User: How does a small helical protein grip a surface that mixes greasy side chains, charges and exposed backbone, much of it in loops? The target is a bacterial protein containing a translation elongation factor EFTu/EF1A C-terminal domain.

Target: MFSFTDNLDIVDNKPIVVLAKIAMAPTDKGGRIGPFTKGLRPNHNFGSEEDRIFYIGQIEVPESEWVYPGETRELSITFLNARGLAEMLTPGRTWRIQEGPKLIGTGTVIAIE

Starting minibinder: SMSREEQLEWAKEKLAELDSMSEKKAFNLLVGLILVDSPDMPIAEILEMVGKMTFEERIEYSRELLKKMIKELQ

The two are predicted to dock like this:
Amino acid sequence: MFSFTDNLDIVDNKPIVVLAKIAMAPTDKGGRIGPFTKGLRPNHNFGSEEDRIFYIGQIEVPESEWVYPGETRELSITFLNARGLAEMLTPGRTWRIQEGPKLIGTGTVIAIE
Amino acid sequence: SMSREEQLEWAKEKLAELDSMSEKKAFNLLVGLILVDSPDMPIAEILEMVGKMTFEERIEYSRELLKKMIKELQ
């Protein structure tokens, strides 16, 4: 979903690809109702609830696979290389994954490609 | 997130800015527009496609996508 709050100040046309642990919030704790597959581009919030810092990244799900609420997976994320992002993408860094105001999961960086 | 009216005003503003837009801003704008127009296209493919365009091609494609967005939002 395109939004004014997403950081589109791209500083390099090469994306940043990370391997991350993606923990999806259970549906009964406010997560998504259903699963997702390839192409999901939620809001990636590296800030706080009050001072949100959104970046654009695509969660890479292997073909024919689905990721369900409440599930934890190791998945690649392809981020637009926007100003400020590369400095924050370090092993162990966590961030919030949202659809608008809704917290649908969290990410933790495992490795940078 | 933006309301329908805010999205429409944003698109009209960007359409008017195209004729004076820097190459850097045109690149970033077009990537954002393709993200919206082609939700299934992988980010790496978008960046490769836009990267192969000339500045003038980026402006003209942005014009087409902005006109499409405005038509759909009205």

Reply: It has to cover the greasy patches while giving partners to the polar groups it hides from water. All structures and binding effects here are model predictions, not experimental results.

User: Take the starting binder as the template, the best design so far. What does K24H/A44R/M69L do? K24 forms a salt bridge with target D9 but lies near target R83, while A44 and M69 make no lasting contact.

Reply: This mutant is predicted to boost binding and becomes the template. H24 hydrogen-bonds to target D9, R44 grazes target P15 and V17, and L69 meets target F4. Relieved charge repulsion and added hydrophobic contact could both contribute.

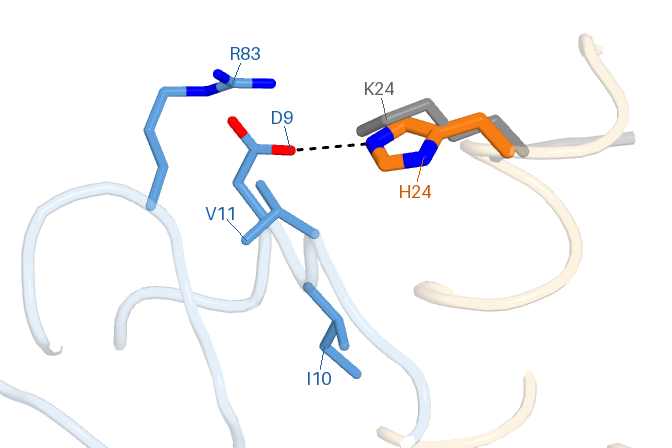
K24H near target D9, I10, V11 and R83, with the old side chain gray, the new one orange and target residues blue. Throughout, dashed lines are the polar contacts of just the one model drawn; only those that persist from model to model count as bonds in the text.

User: What about H24I/D40W/M41D? H24 bonds to target D9, D40 brushes target R41, and M41 makes a backbone hydrogen bond to that arginine.

Reply: The prediction is neutral, so the template stays. I24 loses contact, W40 rests on target G39, and D41 makes backbone hydrogen bonds to target R41 and Q58. Gains may offset the loss, or these side chains may matter little.

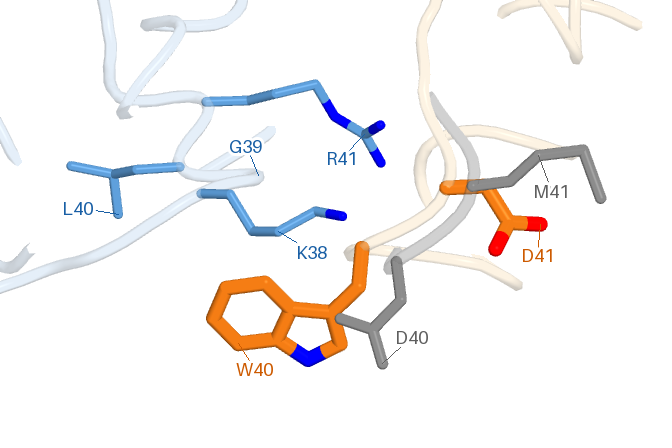
D40W/M41D beside target K38, G39, L40 and R41.

User: And W10V/K25R? W10, in the first helix, lies against target F4, and K25 has no regular partner.

Reply: The pair is computed to be favorable and is carried forward. V10 touches target F4 and T5, while R25 remains unengaged. Binder L66 also reaches target F4, and binder N28 shifts its hydrogen bond from the backbone of target L8 to that of D9. The smaller valine may let this segment settle better, though neither mutation is isolated.

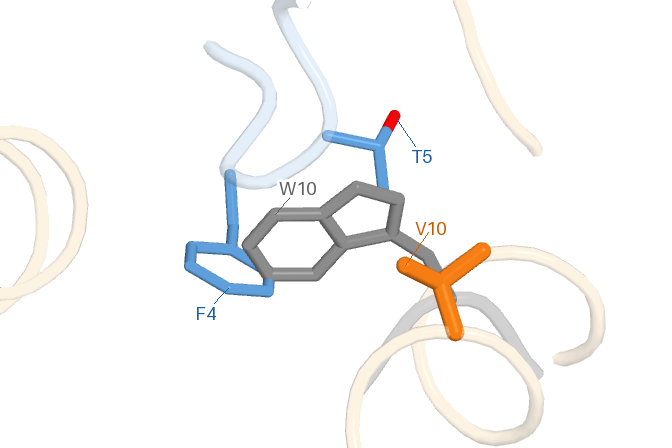
W10V with target F4 and T5.

User: How does L33F/L35I/L66Q fare? L33 and L66 touch target F4. L35 contacts target I56 and R41, with a backbone hydrogen bond to the arginine.

Reply: It is predicted to diminish binding sharply. F33 moves to target F2, Q66 disengages, and I35 keeps only target I56. Uncovering target F4 and loosening the hold on R41 are both plausible causes.

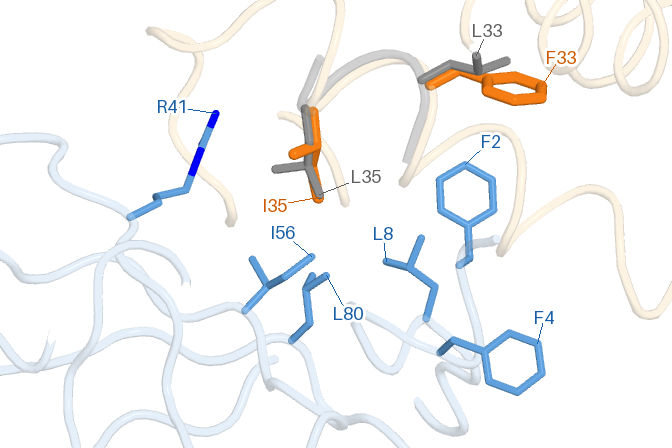
L33F/L35I among target F2, F4, L8, R41, I56 and L80.

User: What happens with V31A alone? V31, in the second helix, sits against target L8, I10 and L80.

Reply: The change is predicted to be strongly deleterious. A31 only skims target I10. A methyl group probably cannot fill the space among these greasy side chains, leaving them poorly buried.

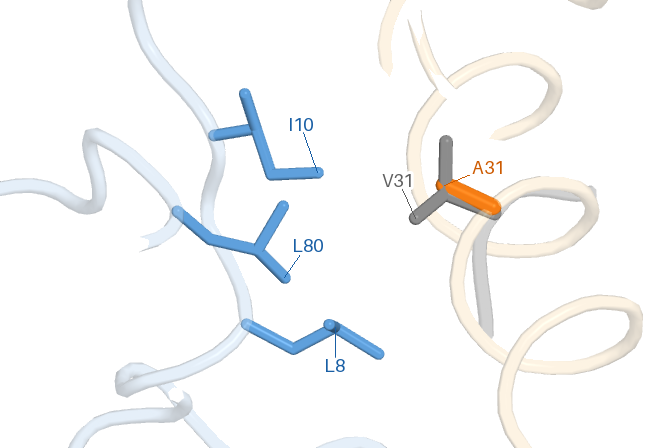
V31A facing target L8, I10 and L80.

User: And G32M/I43L? G32 lightly touches target F4 and L8. I43, in the third helix, covers target R41, G57, Q58, T78 and L80, with a backbone hydrogen bond to Q58.

Reply: This one is computed to be highly unfavorable. M32 reaches target F2, F4, L8 and I56, but L43 loses target R41 and G57, and binder L35 loses its hydrogen bond to target R41. Methionine may wedge the surfaces apart, or leucine may fit less well. Added contact need not mean a better fit.

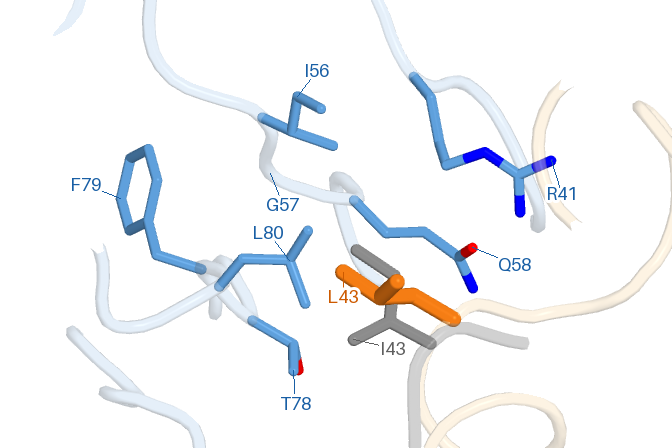
I43L with target R41, I56, G57, Q58, T78 and L80.

User: What does V10M do, given that V10 touches target F4 and T5?

Reply: It is predicted to be neutral, and valine stays. M10 extends to target D6, and binder Q7 gains a hydrogen bond to the backbone of target F4, but binder S38 loses its bond to target R41. The position seems to accept either aliphatic side chain.

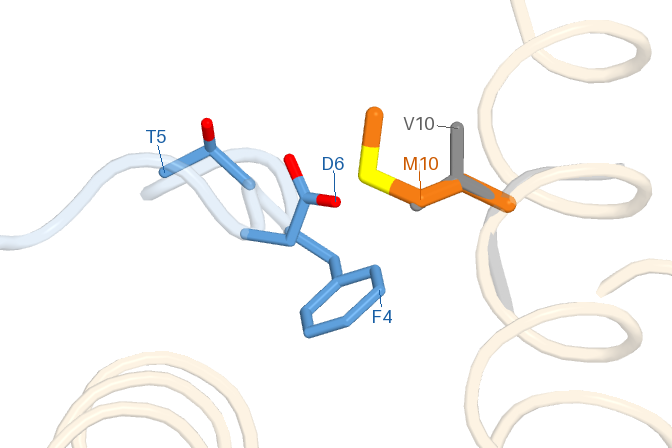
V10M beside target F4, T5 and D6.

User: Consider K14R/L35I/S38D. K14 touches target F4, L35 touches target R41 and I56, and both L35 and S38 make backbone hydrogen bonds to R41.

Reply: A large drop in binding is predicted. R14 loses contact, and I35 keeps its hydrogen bond but now rests on target F2. D38 hardly meets target R41 despite their opposite charges. Backbone geometry may matter more there than charge, although any of these mutations could be responsible.

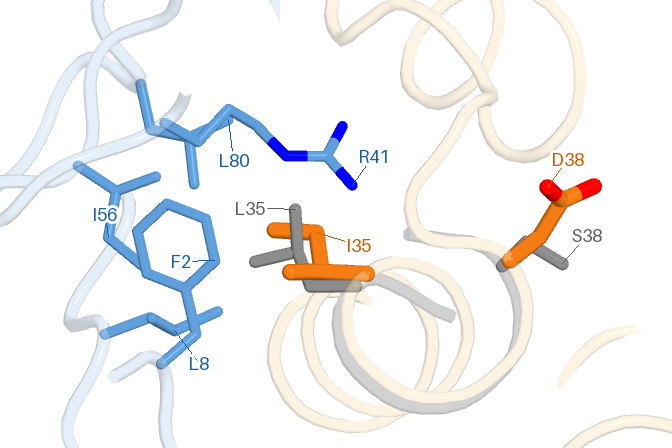
L35I/S38D around target F2, L8, R41, I56 and L80.

User: How about V10W/R44K? V10 contacts target F4 and T5, while R44 just brushes target V17 and T78.

Reply: The mutant is computed to be unfavorable. K44 lies against target P15 and T78. W10 retains only target F4, which binder L33 and L66 no longer reach. Tryptophan may crowd that cluster, consistent with the earlier gain when it was replaced, but the lysine could also contribute.

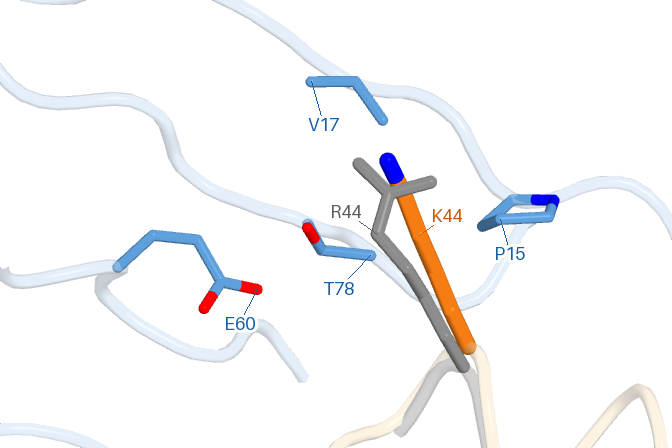
R44K near target P15, V17, E60 and T78.

User: And N28T/L69M? N28 lies along target L8, D9 and I10, hydrogen-bonding to the backbone of D9 and I10. L69 touches target F4.

Reply: Together they are predicted to diminish binding greatly. M69 still meets target F4, but T28 contacts and hydrogen-bonds to target L8 alone. Threonine is the likelier cause, since its short hydroxyl side chain cannot reproduce an amide's spaced donor and acceptor.

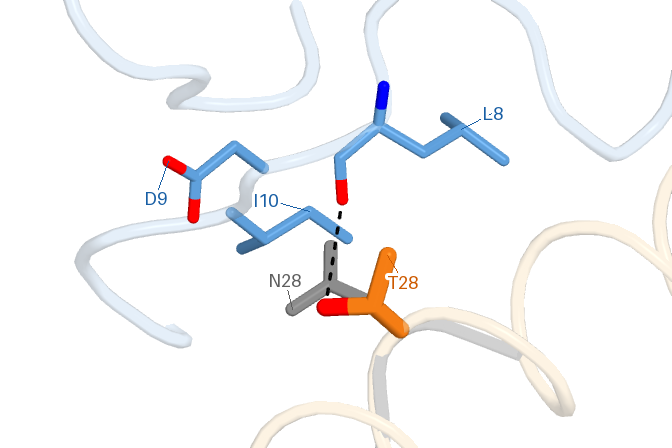
N28T against target L8, D9 and I10.

User: What of Q7V/H24K/N28Y? Q7 grazes target F2, F4 and T5, H24 bonds to target D9, and N28 holds the backbone of target D9 and I10.

Reply: This combination is predicted to be severely deleterious. No reliable bound arrangement emerges, so new contacts cannot be described. A bulky ring replacing the amide is a reasonable suspect, but its effect cannot be separated from the others.

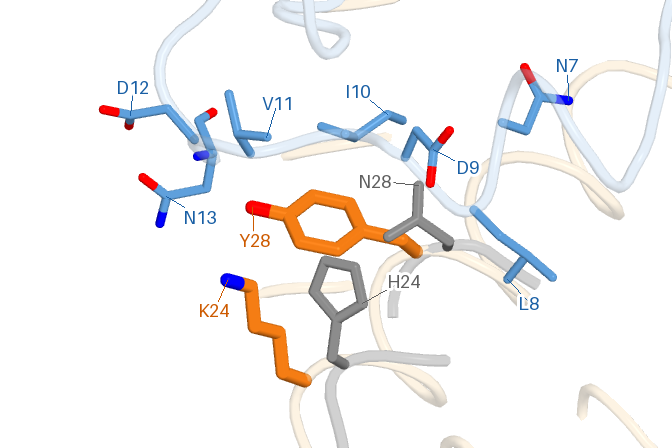
H24K/N28Y along the target segment from N7 to N13.

User: How does H24N/L29N compare? H24 hydrogen-bonds to target D9, and L29 rests on target F4.

Reply: It is predicted to diminish binding. Neither new asparagine keeps a partner, and binder N28 loses its bonds to the backbone of target D9 and I10. Since the mutant containing H24I was neutral, losing the leucine beside target F4 may matter more.

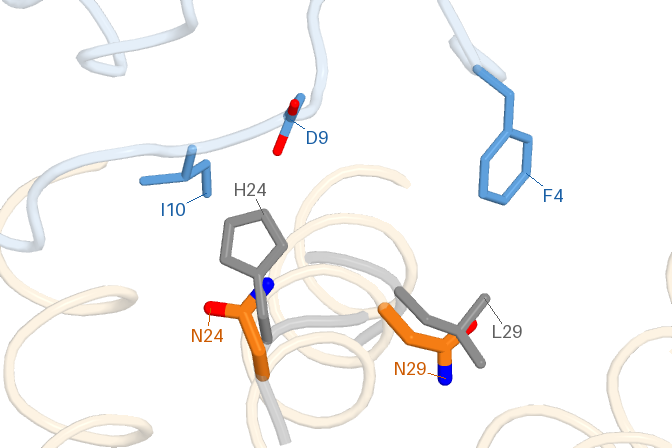
H24N/L29N with target F4, D9 and I10.

User: What does F27Y do? F27 lies across target I10 and N13.

Reply: Tyrosine is predicted to be beneficial and joins the template. It keeps both contacts and adds a hydrogen bond to target N13. The ring probably suits the greasy isoleucine while the hydroxyl satisfies the neighboring amide. The first helix also adjusts: binder Q7 bonds to the backbone of target F4, and binder V10 and K14 reach target D6.

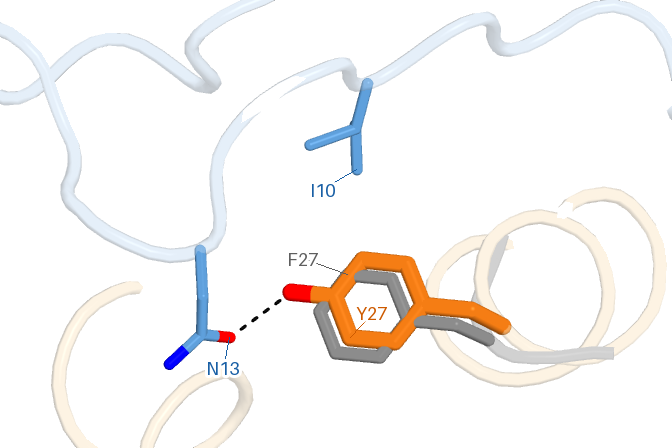
F27Y beside target I10 and N13.

User: And N28L by itself? N28 still contacts target L8, D9 and I10 and bonds to the backbone of the latter two.

Reply: It is computed to be very unfavorable, and the binder has no dependable placement. Leucine is close to asparagine in shape, but its side chain cannot hydrogen-bond. Together with the threonine and tyrosine mutants, this suggests the target backbone needs the amide.

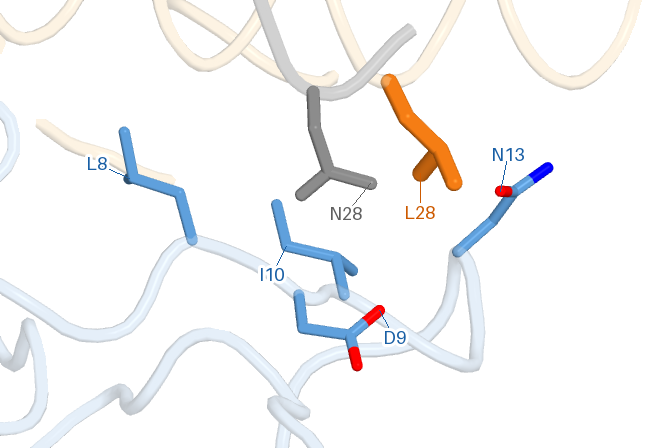
N28L near target L8, D9, I10 and N13.

User: What about Q7E/L66K? Q7 touches target S3 and bonds to the backbone of target F4. L66 now has no consistent target contact.

Reply: The effect is predicted to be heavily deleterious. Neither new residue engages the target, and binder V10 and K14 lose target D6, with V10 also leaving F4. Glutamate lacks glutamine's side-chain donor, and lysine may disturb the binder's own packing. Either could displace the first helix.

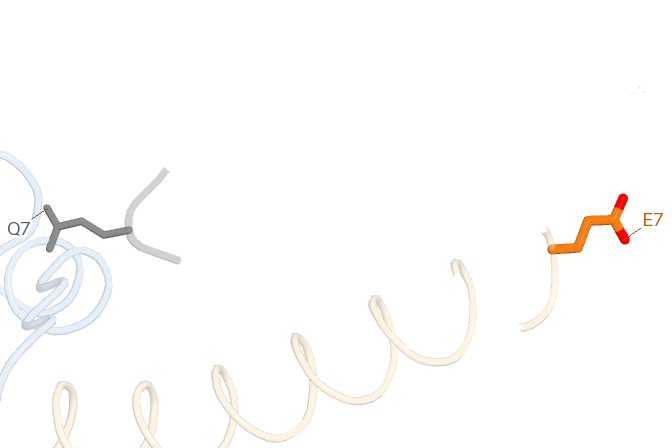
Q7E, with the old binder laid onto the new pose and no target residue close enough to draw.

User: How does L47R fare? L47, in the third helix, sits against target P15 and L80.

Reply: Arginine is predicted to diminish binding drastically, with no trustworthy complex to inspect. A long, charged side chain probably cannot be accommodated against this nonpolar patch.

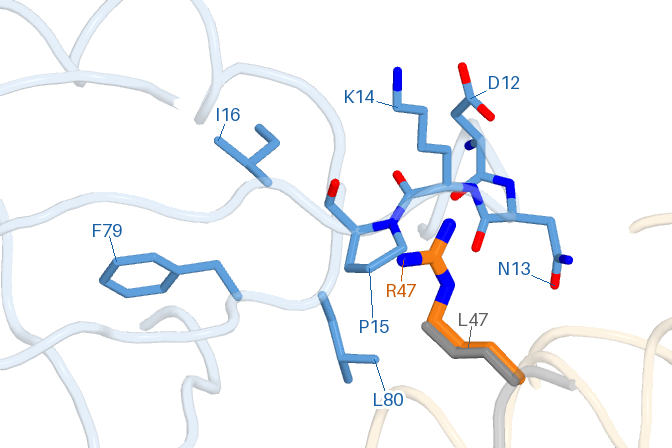
L47R laid onto the earlier design's pose, near target N13, K14, P15, F79 and L80.

User: And L35V? L35 now touches target F2 and R41 and keeps its backbone hydrogen bond to R41.

Reply: This mutation is computed to be strongly unfavorable. V35 retains target R41 but loses F2, and binder Q7, V10 and K14 lose contacts too. Both mutants containing L35I also fell far behind, so branching next to the backbone may suit this helical position poorly.

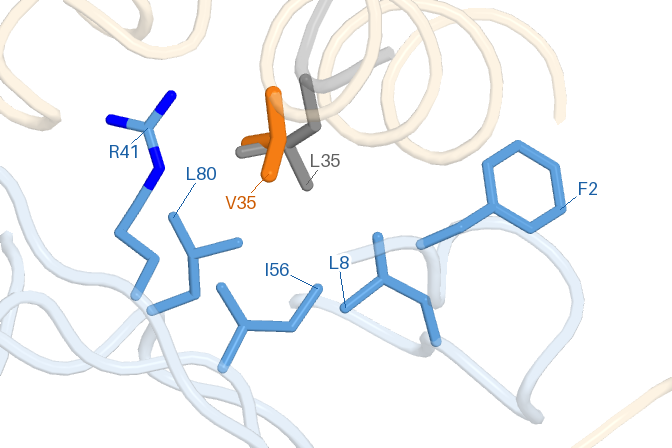
L35V among target F2, L8, R41, I56 and L80.

User: Which design comes out best overall?

Reply: The template carrying W10V/K24H/K25R/F27Y/A44R/M69L. It is predicted to bind far better than the start, with a confidently modelled interface.

Final sequence: SMSREEQLEVAKEKLAELDSMSEHRAYNLLVGLILVDSPDMPIREILEMVGKMTFEERIEYSRELLKKLIKELQ

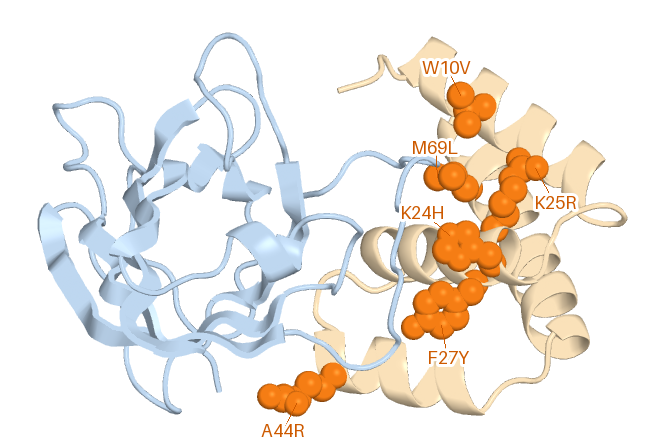
The final complex, with the target pale blue, the binder pale orange and side chains that differ from the start as orange spheres.

User: So what does this target want from a binder?

Reply: The predictions favor well-fitted aliphatic side chains on its greasy patches: binder V31 against target I10 and L80, L35 against target F2 and R41, and L47 against target P15 and L80. Binder I43 spans the neighboring strands, and L29, L33, V36 and L69 surround target F4, though none of these was changed alone. At binder position 10, valine and methionine do about equally well.

They also favor precisely placed polar groups: binder N28's amide on the backbone of target D9 and I10, Y27's hydroxyl at target N13, and the backbone of binder L35, S38, P39 and M41 around target R41. Binder positions 24, 40 and 41 appear more tolerant of side-chain changes.

The clearest binder changes to avoid are alanine at 31, leucine at 28, valine at 35 and arginine at 47. Combined mutants also argue, less firmly, against other replacements at 28 and 35, bulk at 10 and 32, and polar or charged residues at 29 and 66.